# Minibinder substitutions against small nuclear ribonucleoprotein E

The target is eukaryotic small nuclear ribonucleoprotein E: MAYRGQGQKVQKVMVQPINLIFRYLQNRSRIQVWLYEQVNMRIEGCIIGFDEYMNLVLDDAEEIHLKTKSRKQLGRIMLKGDNITLLQSVMN

The starting binder is: PGPAELAAIAAMNPEELIEYVKELLHELQRLIKEDGAEAEAQAEEVIDRAEATLEELQKNDEEQVQDEAQLVAYFLQRAKNKLRRKYQ

Computed backbone of the complex, before any changes:
């Protein structure tokens, strides 16, 4: 069946790690987010919301400049999922 | 990855594997933004290394290691999809 083969040239869709992201939200874990559009900067904050596209709402967010190591307070922000390269836990 | 690199990956402990795969993802992020056949080829090589590193990391049963591996696997696949769509 042509429909089911390699018709889309699309790789298997990875399941969003919803349980892990939800655990971060429940535990109020502080995370660091890598941005596709800005390789020299990362965003750090606590997840307070997310959706199926990995759009995130972060609270107490900080802008971290990787070269200078400086931090800028951002408060509450929303990050577009398409701009996220990786997220990772930064606190115990 | 060549035999020497695979051996080096197999020798890493989980902390080293996590650090290495994150370095590879950082480089991949940069290469995907660049245009051209050289950037595409380099990105594919970095993907191969990241996949080999991830495979080794996934052998560890510790929950914290598995959490890191899940995040890496998800975002590595998203990066592969972005690269594919860019050049096809």
């Amino acid at each position: 069946m042509a429909y089911r083969g390699q018709g889309q040239k699309v790789q298997k869709v990875m399941v969003q790690p919803i349980n892990l992201i939800f655990r971060y939200l429940q535990n109020r874990s502080r995370i660091q987010v890598w941005l596709y559009e800005q390789v020299n900067m990362r965003i750090e904050g606590c997840i307070i919301g997310f959706d199926e596209y990995m759009n995130l709402v972060l609270d107490d967010a900080e802008e971290i400049h990787l070269k200078t190591k400086s931090r800028k307070q951002l408060g509450r922000i929303m990050l577009k999922g398409d701009n996220i390269t990786l997220l990772q836990s930064v606190m115990n | 990855p060549g035999p020497a690199e695979l051996a080096a990956i197999a020798a890493m402990n989980p902390e080293e594997l996590i650090e290495y795969v994150k370095e590879l993802l950082h480089e991949l992020q940069r290469l995907i933004k660049e245009d051209g056949a050289e950037a595409e080829a380099q990105a594919e090589e970095v993907i191969d290394r990241a996949e080999a590193t991830l495979e080794e990391l996934q052998k560890n049963d510790e929950e914290q290691v598995q959490d890191e591996a899940q995040l890496v696997a998800y975002f590595l696949q998203r990066a592969k999809n972005k690269l594919r769509r860019k050049y096809q």

All structures and binding effects here come from computational prediction, not laboratory measurement.

## Round 1: Tyr74→Phe and Phe75→Thr

In binder helix 4, Tyr74 rests against target Gln16, Pro17 and Met54, while Phe75 covers the target strand from Ile84 to Leu87. How would you characterise the impact of Tyr74→Phe with Phe75→Thr on the bound state?

Prediction: It is destabilised, and the start remains the incumbent.

No reliable binding arrangement emerges. Threonine is probably too small and polar to cover the strand, though neither substitution is tested alone.

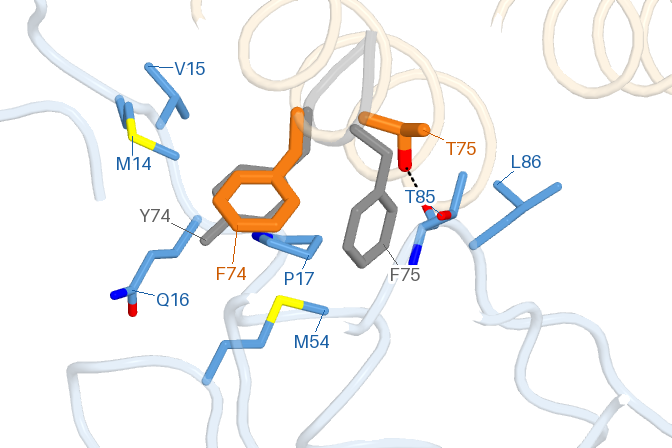
Tyr74→Phe and Phe75→Thr near target Pro17, Met54 and Leu86, with old side chains gray, new ones orange and target residues blue. Here and below, any dashes link polar atoms that lie close in one sampled model; only those that persist from model to model count as bonds in the text.

## Round 2: Glu63→Gln

Binder Glu63, in helix 4, grazes target Arg23. True or false: with Glu63→Gln, predicted binding falls below the incumbent's.

Prediction: False; it binds about as well, and the incumbent stays.

Gln63 makes no lasting contact, suggesting that this charge contributes little here.

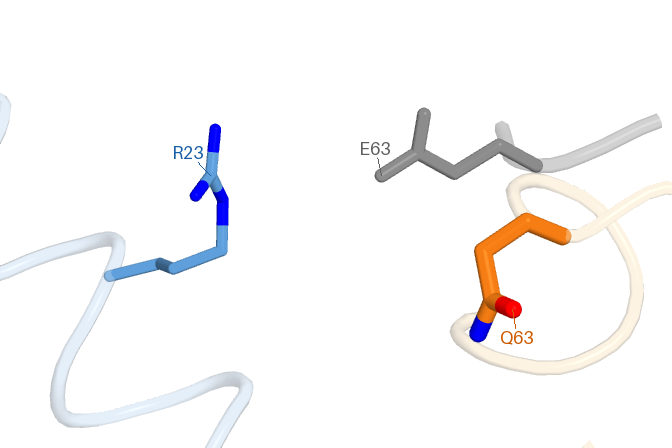
Glu63→Gln beside target Arg23.

## Round 3: Phe75→Trp and Arg84→Lys

In binder helix 4, Phe75 lies on target Ile84 to Leu87, while Arg84 has no regular partner. Consider Phe75→Trp with Arg84→Lys. Does the pair raise, lower or preserve binding?

Prediction: It lowers binding sharply and is dropped.

The binder cannot be placed with confidence. Tryptophan's bulk is the likelier cause, although the two effects are not separated.

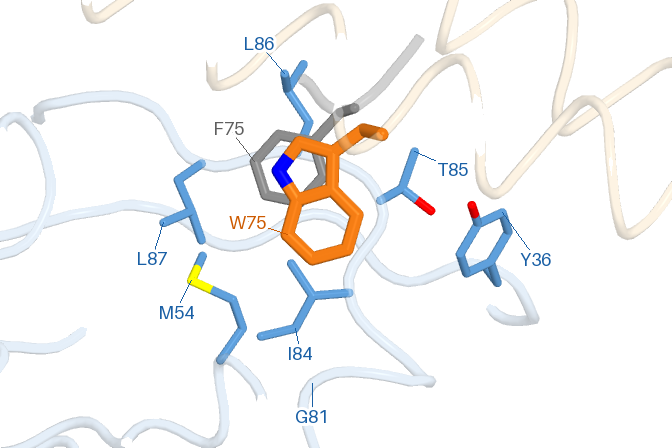
Phe75→Trp near target Met54 and Ile84 to Leu87.

## Round 4: Glu68→Asp

Binder Glu68, in helix 4, has no consistent target contact. Would you expect the Glu68→Asp variant to bind more tightly or more loosely than the incumbent?

Prediction: Far more tightly. It becomes the incumbent.

Asp68 touches and hydrogen-bonds to target Gln88. Binder Glu63 gains a salt bridge to target Arg23, and binder Val72 and Phe75 reach target Leu86 and Met54 respectively, although binder Gln29 loses target Leu35 and Val39. With charge unchanged, the shorter side chain probably fits better.

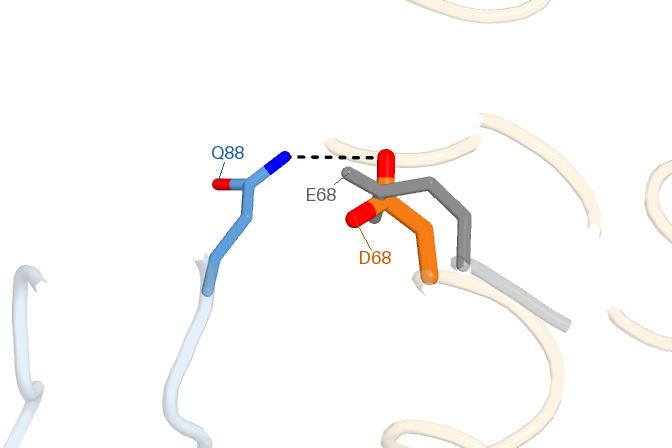
Glu68→Asp beside target Gln88.

## Round 5: Phe75→Met

Binder Phe75 now spans target Met54 and Ile84 to Leu87. Is predicted binding worse after Phe75→Met?

Prediction: Yes, much worse. The incumbent keeps Phe75.

Met75 retains only target Ile84 and Leu86, and new polar contacts elsewhere do not compensate. Hydrophobicity alone seems insufficient without the flat phenyl ring.

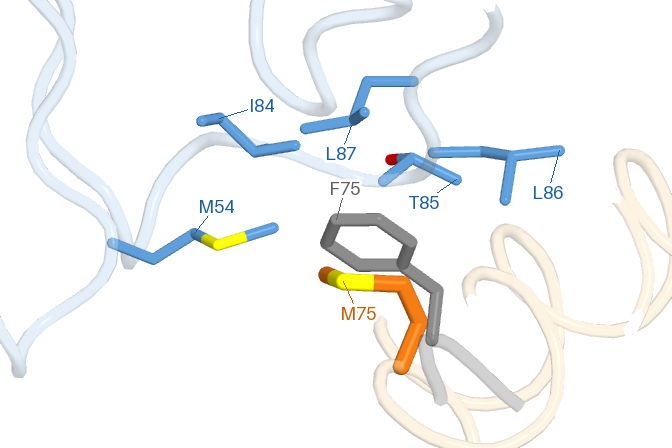
Phe75→Met against target Met54, Ile84 and Leu86.

## Round 6: Gln77→Asn and Ala79→Asn

In binder helix 4, Gln77 leans on target Lys12, and Ala79 has no steady partner. How do Gln77→Asn and Ala79→Asn together affect the bound state?

Prediction: It is stabilised, and both join the incumbent.

Neither asparagine consistently touches the target. The contacts do not explain the gain, and neither substitution can take sole credit.

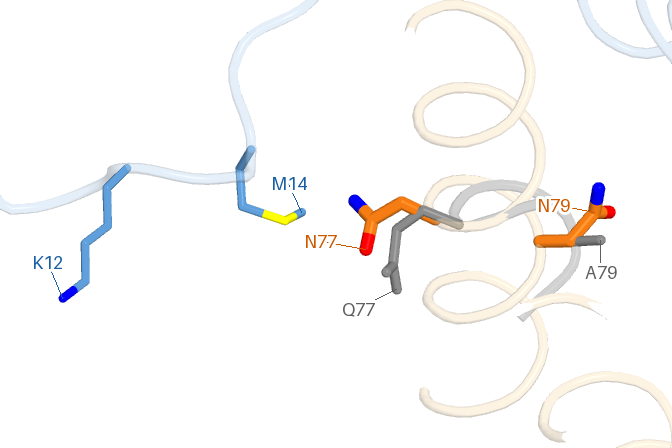
Gln77→Asn and Ala79→Asn with target Lys12 and Met14.

## Round 7: His26→Lys

Binder His26, in helix 2, sits against target Val39 and Thr85. True or false: His26→Lys weakens predicted binding.

Prediction: True, by a wide margin. His26 stays.

Lys26 meets target Trp34 instead, and the binder shifts. Its Asp68 loses the hydrogen bond to target Gln88, and its Val72 leaves target Leu86. A compact ring probably seats the helix better than a long, charged chain.

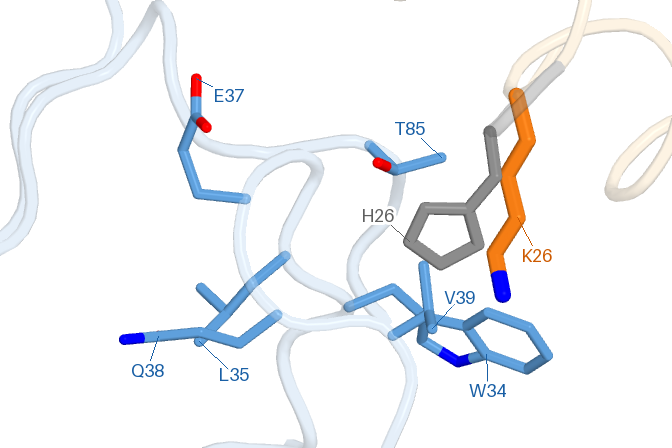
His26→Lys among target Trp34, Val39 and Thr85.

## Round 8: Arg78→Gly

Binder Arg78, in helix 4, hydrogen-bonds to the target backbone at Tyr53, Gly81 and Ile84. Consider Arg78→Gly. Does it raise, lower or preserve binding?

Prediction: It lowers binding, so Arg78 stays.

Gly78 only brushes target Met54, and the binder moves, drawing its Leu25 off target Leu86. Arginine likely anchors the helix by donating hydrogen bonds to backbone carbonyls.

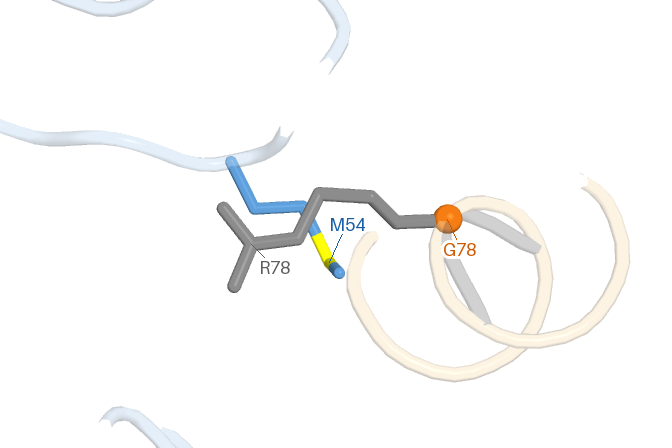
Arg78→Gly near target Met54, with the old binder overlaid on the new pose.

## Round 9: His26→Lys and Asp68→Glu

Binder His26 contacts target Val39 and Thr85, and binder Asp68 hydrogen-bonds to target Gln88. Would you expect tighter or looser binding from His26→Lys with Asp68→Glu?

Prediction: Far looser. The incumbent stands.

Lys26 lies against target Trp34, and Glu68 has no stable partner. Each residue is disfavoured in a separate comparison, so both plausibly contribute.

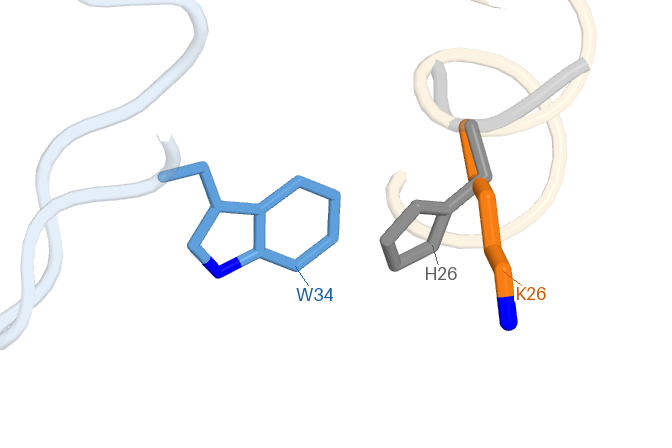
His26→Lys near target Trp34, with the old binder overlaid on the new pose.

## Round 10: Gly2→Ser and His26→Lys

Binder Gly2 is a loop residue without lasting target contact, whereas His26 meets target Val39 and Thr85. Is predicted binding worse after Gly2→Ser with His26→Lys?

Prediction: Yes, far worse. Neither is kept.

Ser2 finds no partner, Lys26 skims target Trp34, and binder Asp68 loses its hydrogen bond to target Gln88. Given round 7, lysine is the likely cause.

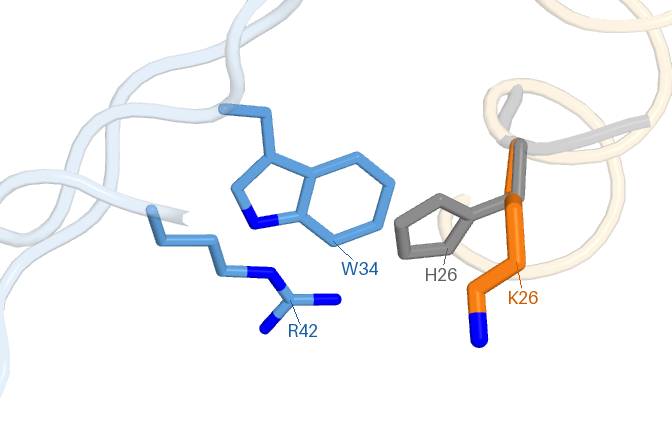
His26→Lys near target Trp34 and Arg42, with the old binder overlaid on the new pose.

## Round 11: Lys22→Leu and Lys33→Met

In binder helix 2, Lys22 rests on target Trp34 near the target's similarly charged Arg42, and Lys33 grazes target Tyr36. How would you characterise the bound state after Lys22→Leu with Lys33→Met?

Prediction: It is greatly destabilised. The incumbent stands.

No dependable pose remains to explain why. Removing charge repulsion is apparently not enough: branched leucine may fit poorly, or binder Lys33 may matter more than its light contact suggests.

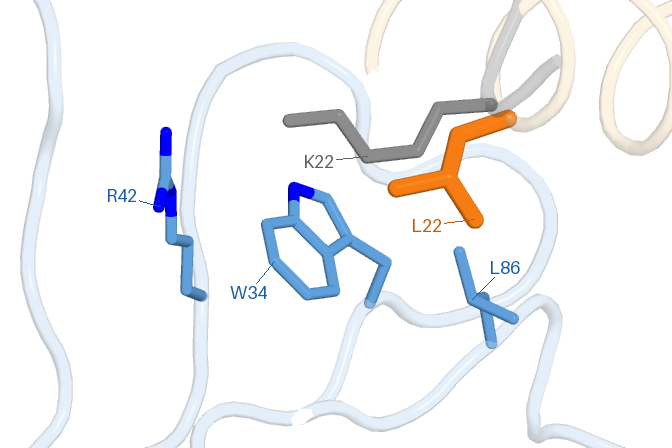
Lys22→Leu near target Trp34 and Arg42, with the variant overlaid on the earlier pose.

## Round 12: Asp67→Met and Asp68→Ser

In helix 4, binder Asp67 touches target Leu20 and forms a salt bridge with target Arg23, while binder Asp68 bonds to target Gln88. True or false: Asp67→Met with Asp68→Ser weakens predicted binding.

Prediction: True, severely. Both aspartates stay.

Met67 lies against target Leu20, Arg23 and Tyr24, and Ser68 keeps the hydrogen bond. The lost salt bridge is a plausible cause, but either missing charge could matter.

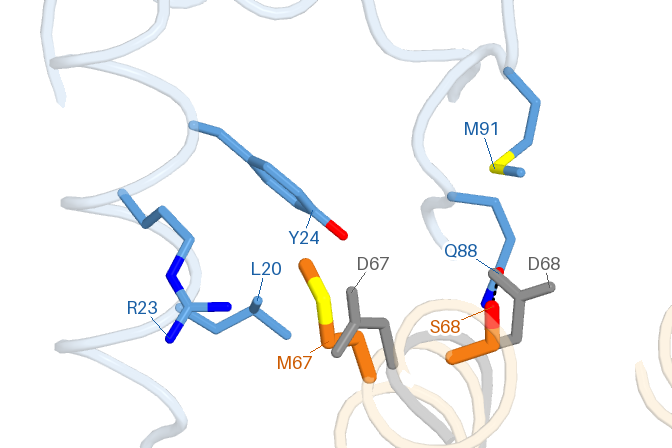
Asp67→Met and Asp68→Ser near target Leu20, Arg23 and Gln88.

## Round 13: Lys33→Trp and Arg78→Leu

Binder Lys33 lightly touches target Tyr36, and binder Arg78 bonds to the target backbone. Consider Lys33→Trp with Arg78→Leu. Is binding raised, lowered or preserved?

Prediction: It is lowered greatly. Neither is kept.

Trp33 still only grazes target Tyr36, and Leu78 makes no steady contact. Leucine's side chain cannot hydrogen-bond, which probably explains part of the loss.

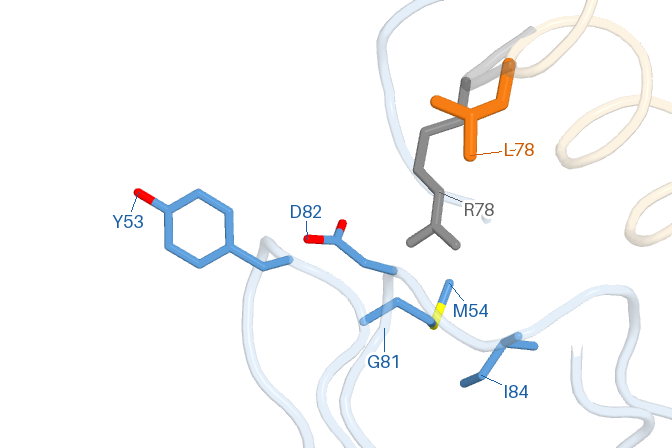
Arg78→Leu near target Tyr53, Gly81 and Ile84.

## Round 14: Val72→Asn and Arg78→Ser

In binder helix 4, Val72 presses on target Leu86, and Arg78 reaches the target backbone. Would you expect Val72→Asn with Arg78→Ser to tighten or loosen binding?

Prediction: Binding is far looser, and the incumbent stays.

No trustworthy pose emerges. Asparagine may disrupt a hydrophobic contact, and serine is probably too short to replace arginine; their shares are unknown.

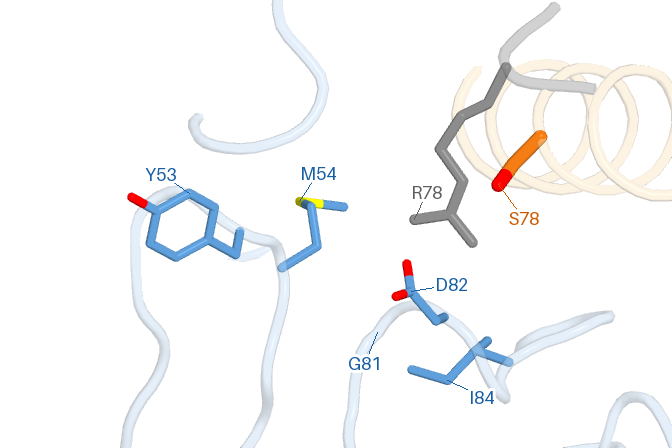
Arg78→Ser near target Tyr53, Gly81 and Ile84.

## Round 15: Tyr74→Ile

Binder Tyr74 lies against target Pro17 and Met54. Is predicted binding worse after Tyr74→Ile?

Prediction: No, it is about the same. The incumbent keeps Tyr74.

Ile74 contacts target Pro17 and Ile21, while binder His26 trades target Val39 and Thr85 for Tyr36 and Glu37. Position 74 appears to tolerate another hydrophobic shape.

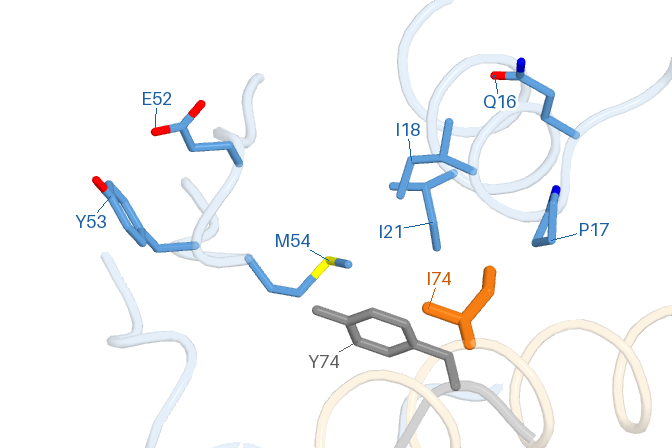
Tyr74→Ile among target Pro17, Ile21 and Met54.

## Round 16: Lys22→Gly

Binder Lys22 touches target Trp34, close to the target's positive Arg42. What is the impact of Lys22→Gly on the bound state?

Prediction: It is stabilised, and Gly22 joins the incumbent.

Gly22 only skims target Trp34, Thr85 and Leu86. However, binder Glu19 and His26 now reach target Trp34, and binder Ile18 reaches target Gln88, which loses its hydrogen bond to binder Asp68. Glycine probably relieves repulsion while making room that leucine would not.

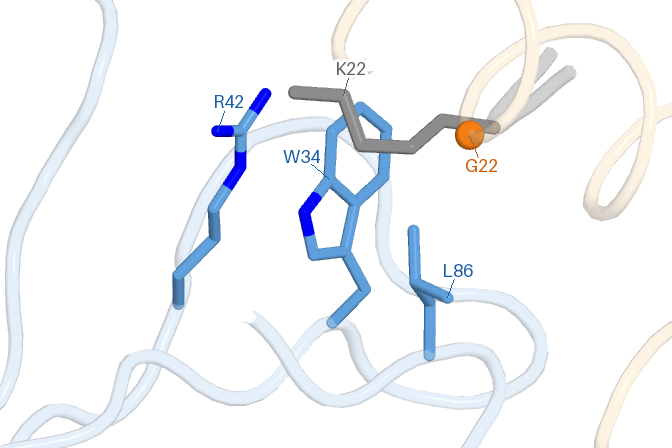
Lys22→Gly near target Trp34, Arg42 and Leu86.

## Round 17: Leu71→Phe

Binder Leu71, in helix 4, nestles against target Leu20 and Leu87. True or false: Leu71→Phe weakens predicted binding.

Prediction: False; it binds about as well. Leu71 stays.

Phe71 additionally reaches target Ile21 and Ile31, and binder Asp67 bonds to target Tyr24, but binder Gln64 loses its hydrogen bond to target Ser89. These changes may cancel.

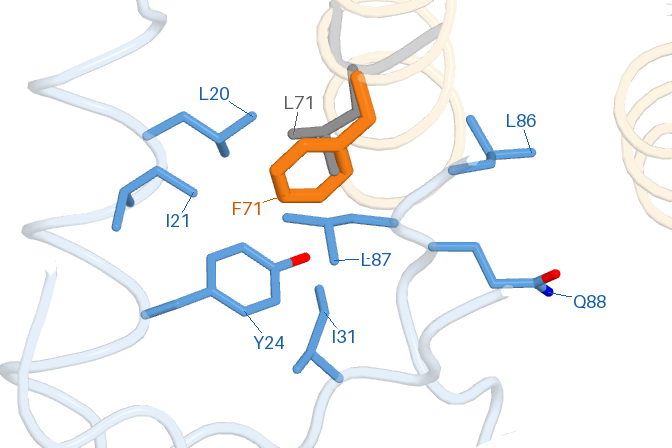
Leu71→Phe among target Leu20, Ile21, Ile31 and Leu87.

## Round 18: Ile18→Thr and Gln64→Val

Binder Ile18, in helix 2, touches target Gln88; binder Gln64, in helix 4, hydrogen-bonds to target Ser89 and the Val90 backbone. Consider Ile18→Thr with Gln64→Val. Does the pair raise, lower or preserve binding?

Prediction: It roughly preserves binding, and the incumbent stays.

Thr18 still meets target Gln88, while Val64 only brushes target Ser89 and Met91. The glutamine's hydrogen bonds seem dispensable, unless threonine compensates.

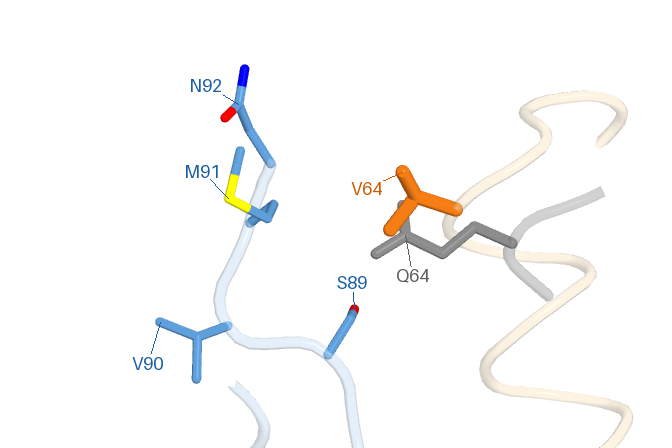
Gln64→Val beside target Ser89, Val90 and Met91.

## Round 19: Asn81→Arg

Binder Asn81, in helix 4, makes glancing contact with target Met14. Is predicted binding worse after Asn81→Arg?

Prediction: No, it is about the same. Asn81 stays.

Arg81 touches target Met14 just as lightly, suggesting a tolerant peripheral position.

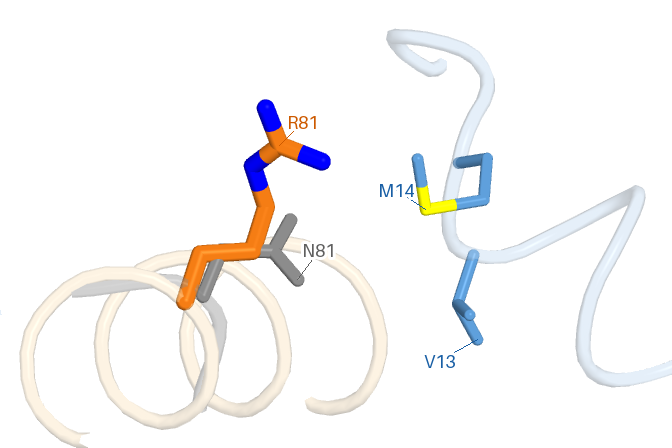
Asn81→Arg near target Val13 and Met14.

## The final design

The best design carries Glu68→Asp, Gln77→Asn, Ala79→Asn and Lys22→Gly, and is predicted to bind far better than the start.

Its sequence is: PGPAELAAIAAMNPEELIEYVGELLHELQRLIKEDGAEAEAQAEEVIDRAEATLEELQKNDEEQVQDDAQLVAYFLNRNKNKLRRKYQ

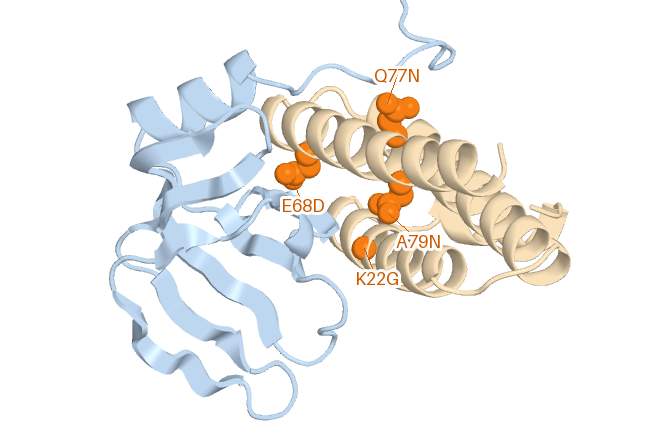
The final complex, with the target pale blue, the binder pale orange and side chains that differ from the start as orange spheres.

## What this target wants from a binder

On binder helix 4, the predictions favor Phe75 against target Met54 and Ile84 to Leu87, supported by hydrophobic residues at 71, 72 and 74, with some freedom of shape at 71 and 74. They also favor binder Arg78 for bonding to the target backbone, a short Asp68 beside target Gln88 and Ser89, and probably Asp67 opposite target Arg23. The binder's Asn77 and Asn79 help as a pair, for unclear reasons.

On binder helix 2, they favor His26 against target Trp34, Val39 and Thr85, and a tiny, uncharged glycine at 22, near target Trp34.

They argue against Met75, Lys26, Glu68 and removing Arg78 in the binder. Threonine or tryptophan at 75, leucine at 22 and asparagine at 72 also look risky, though each appears only alongside another substitution.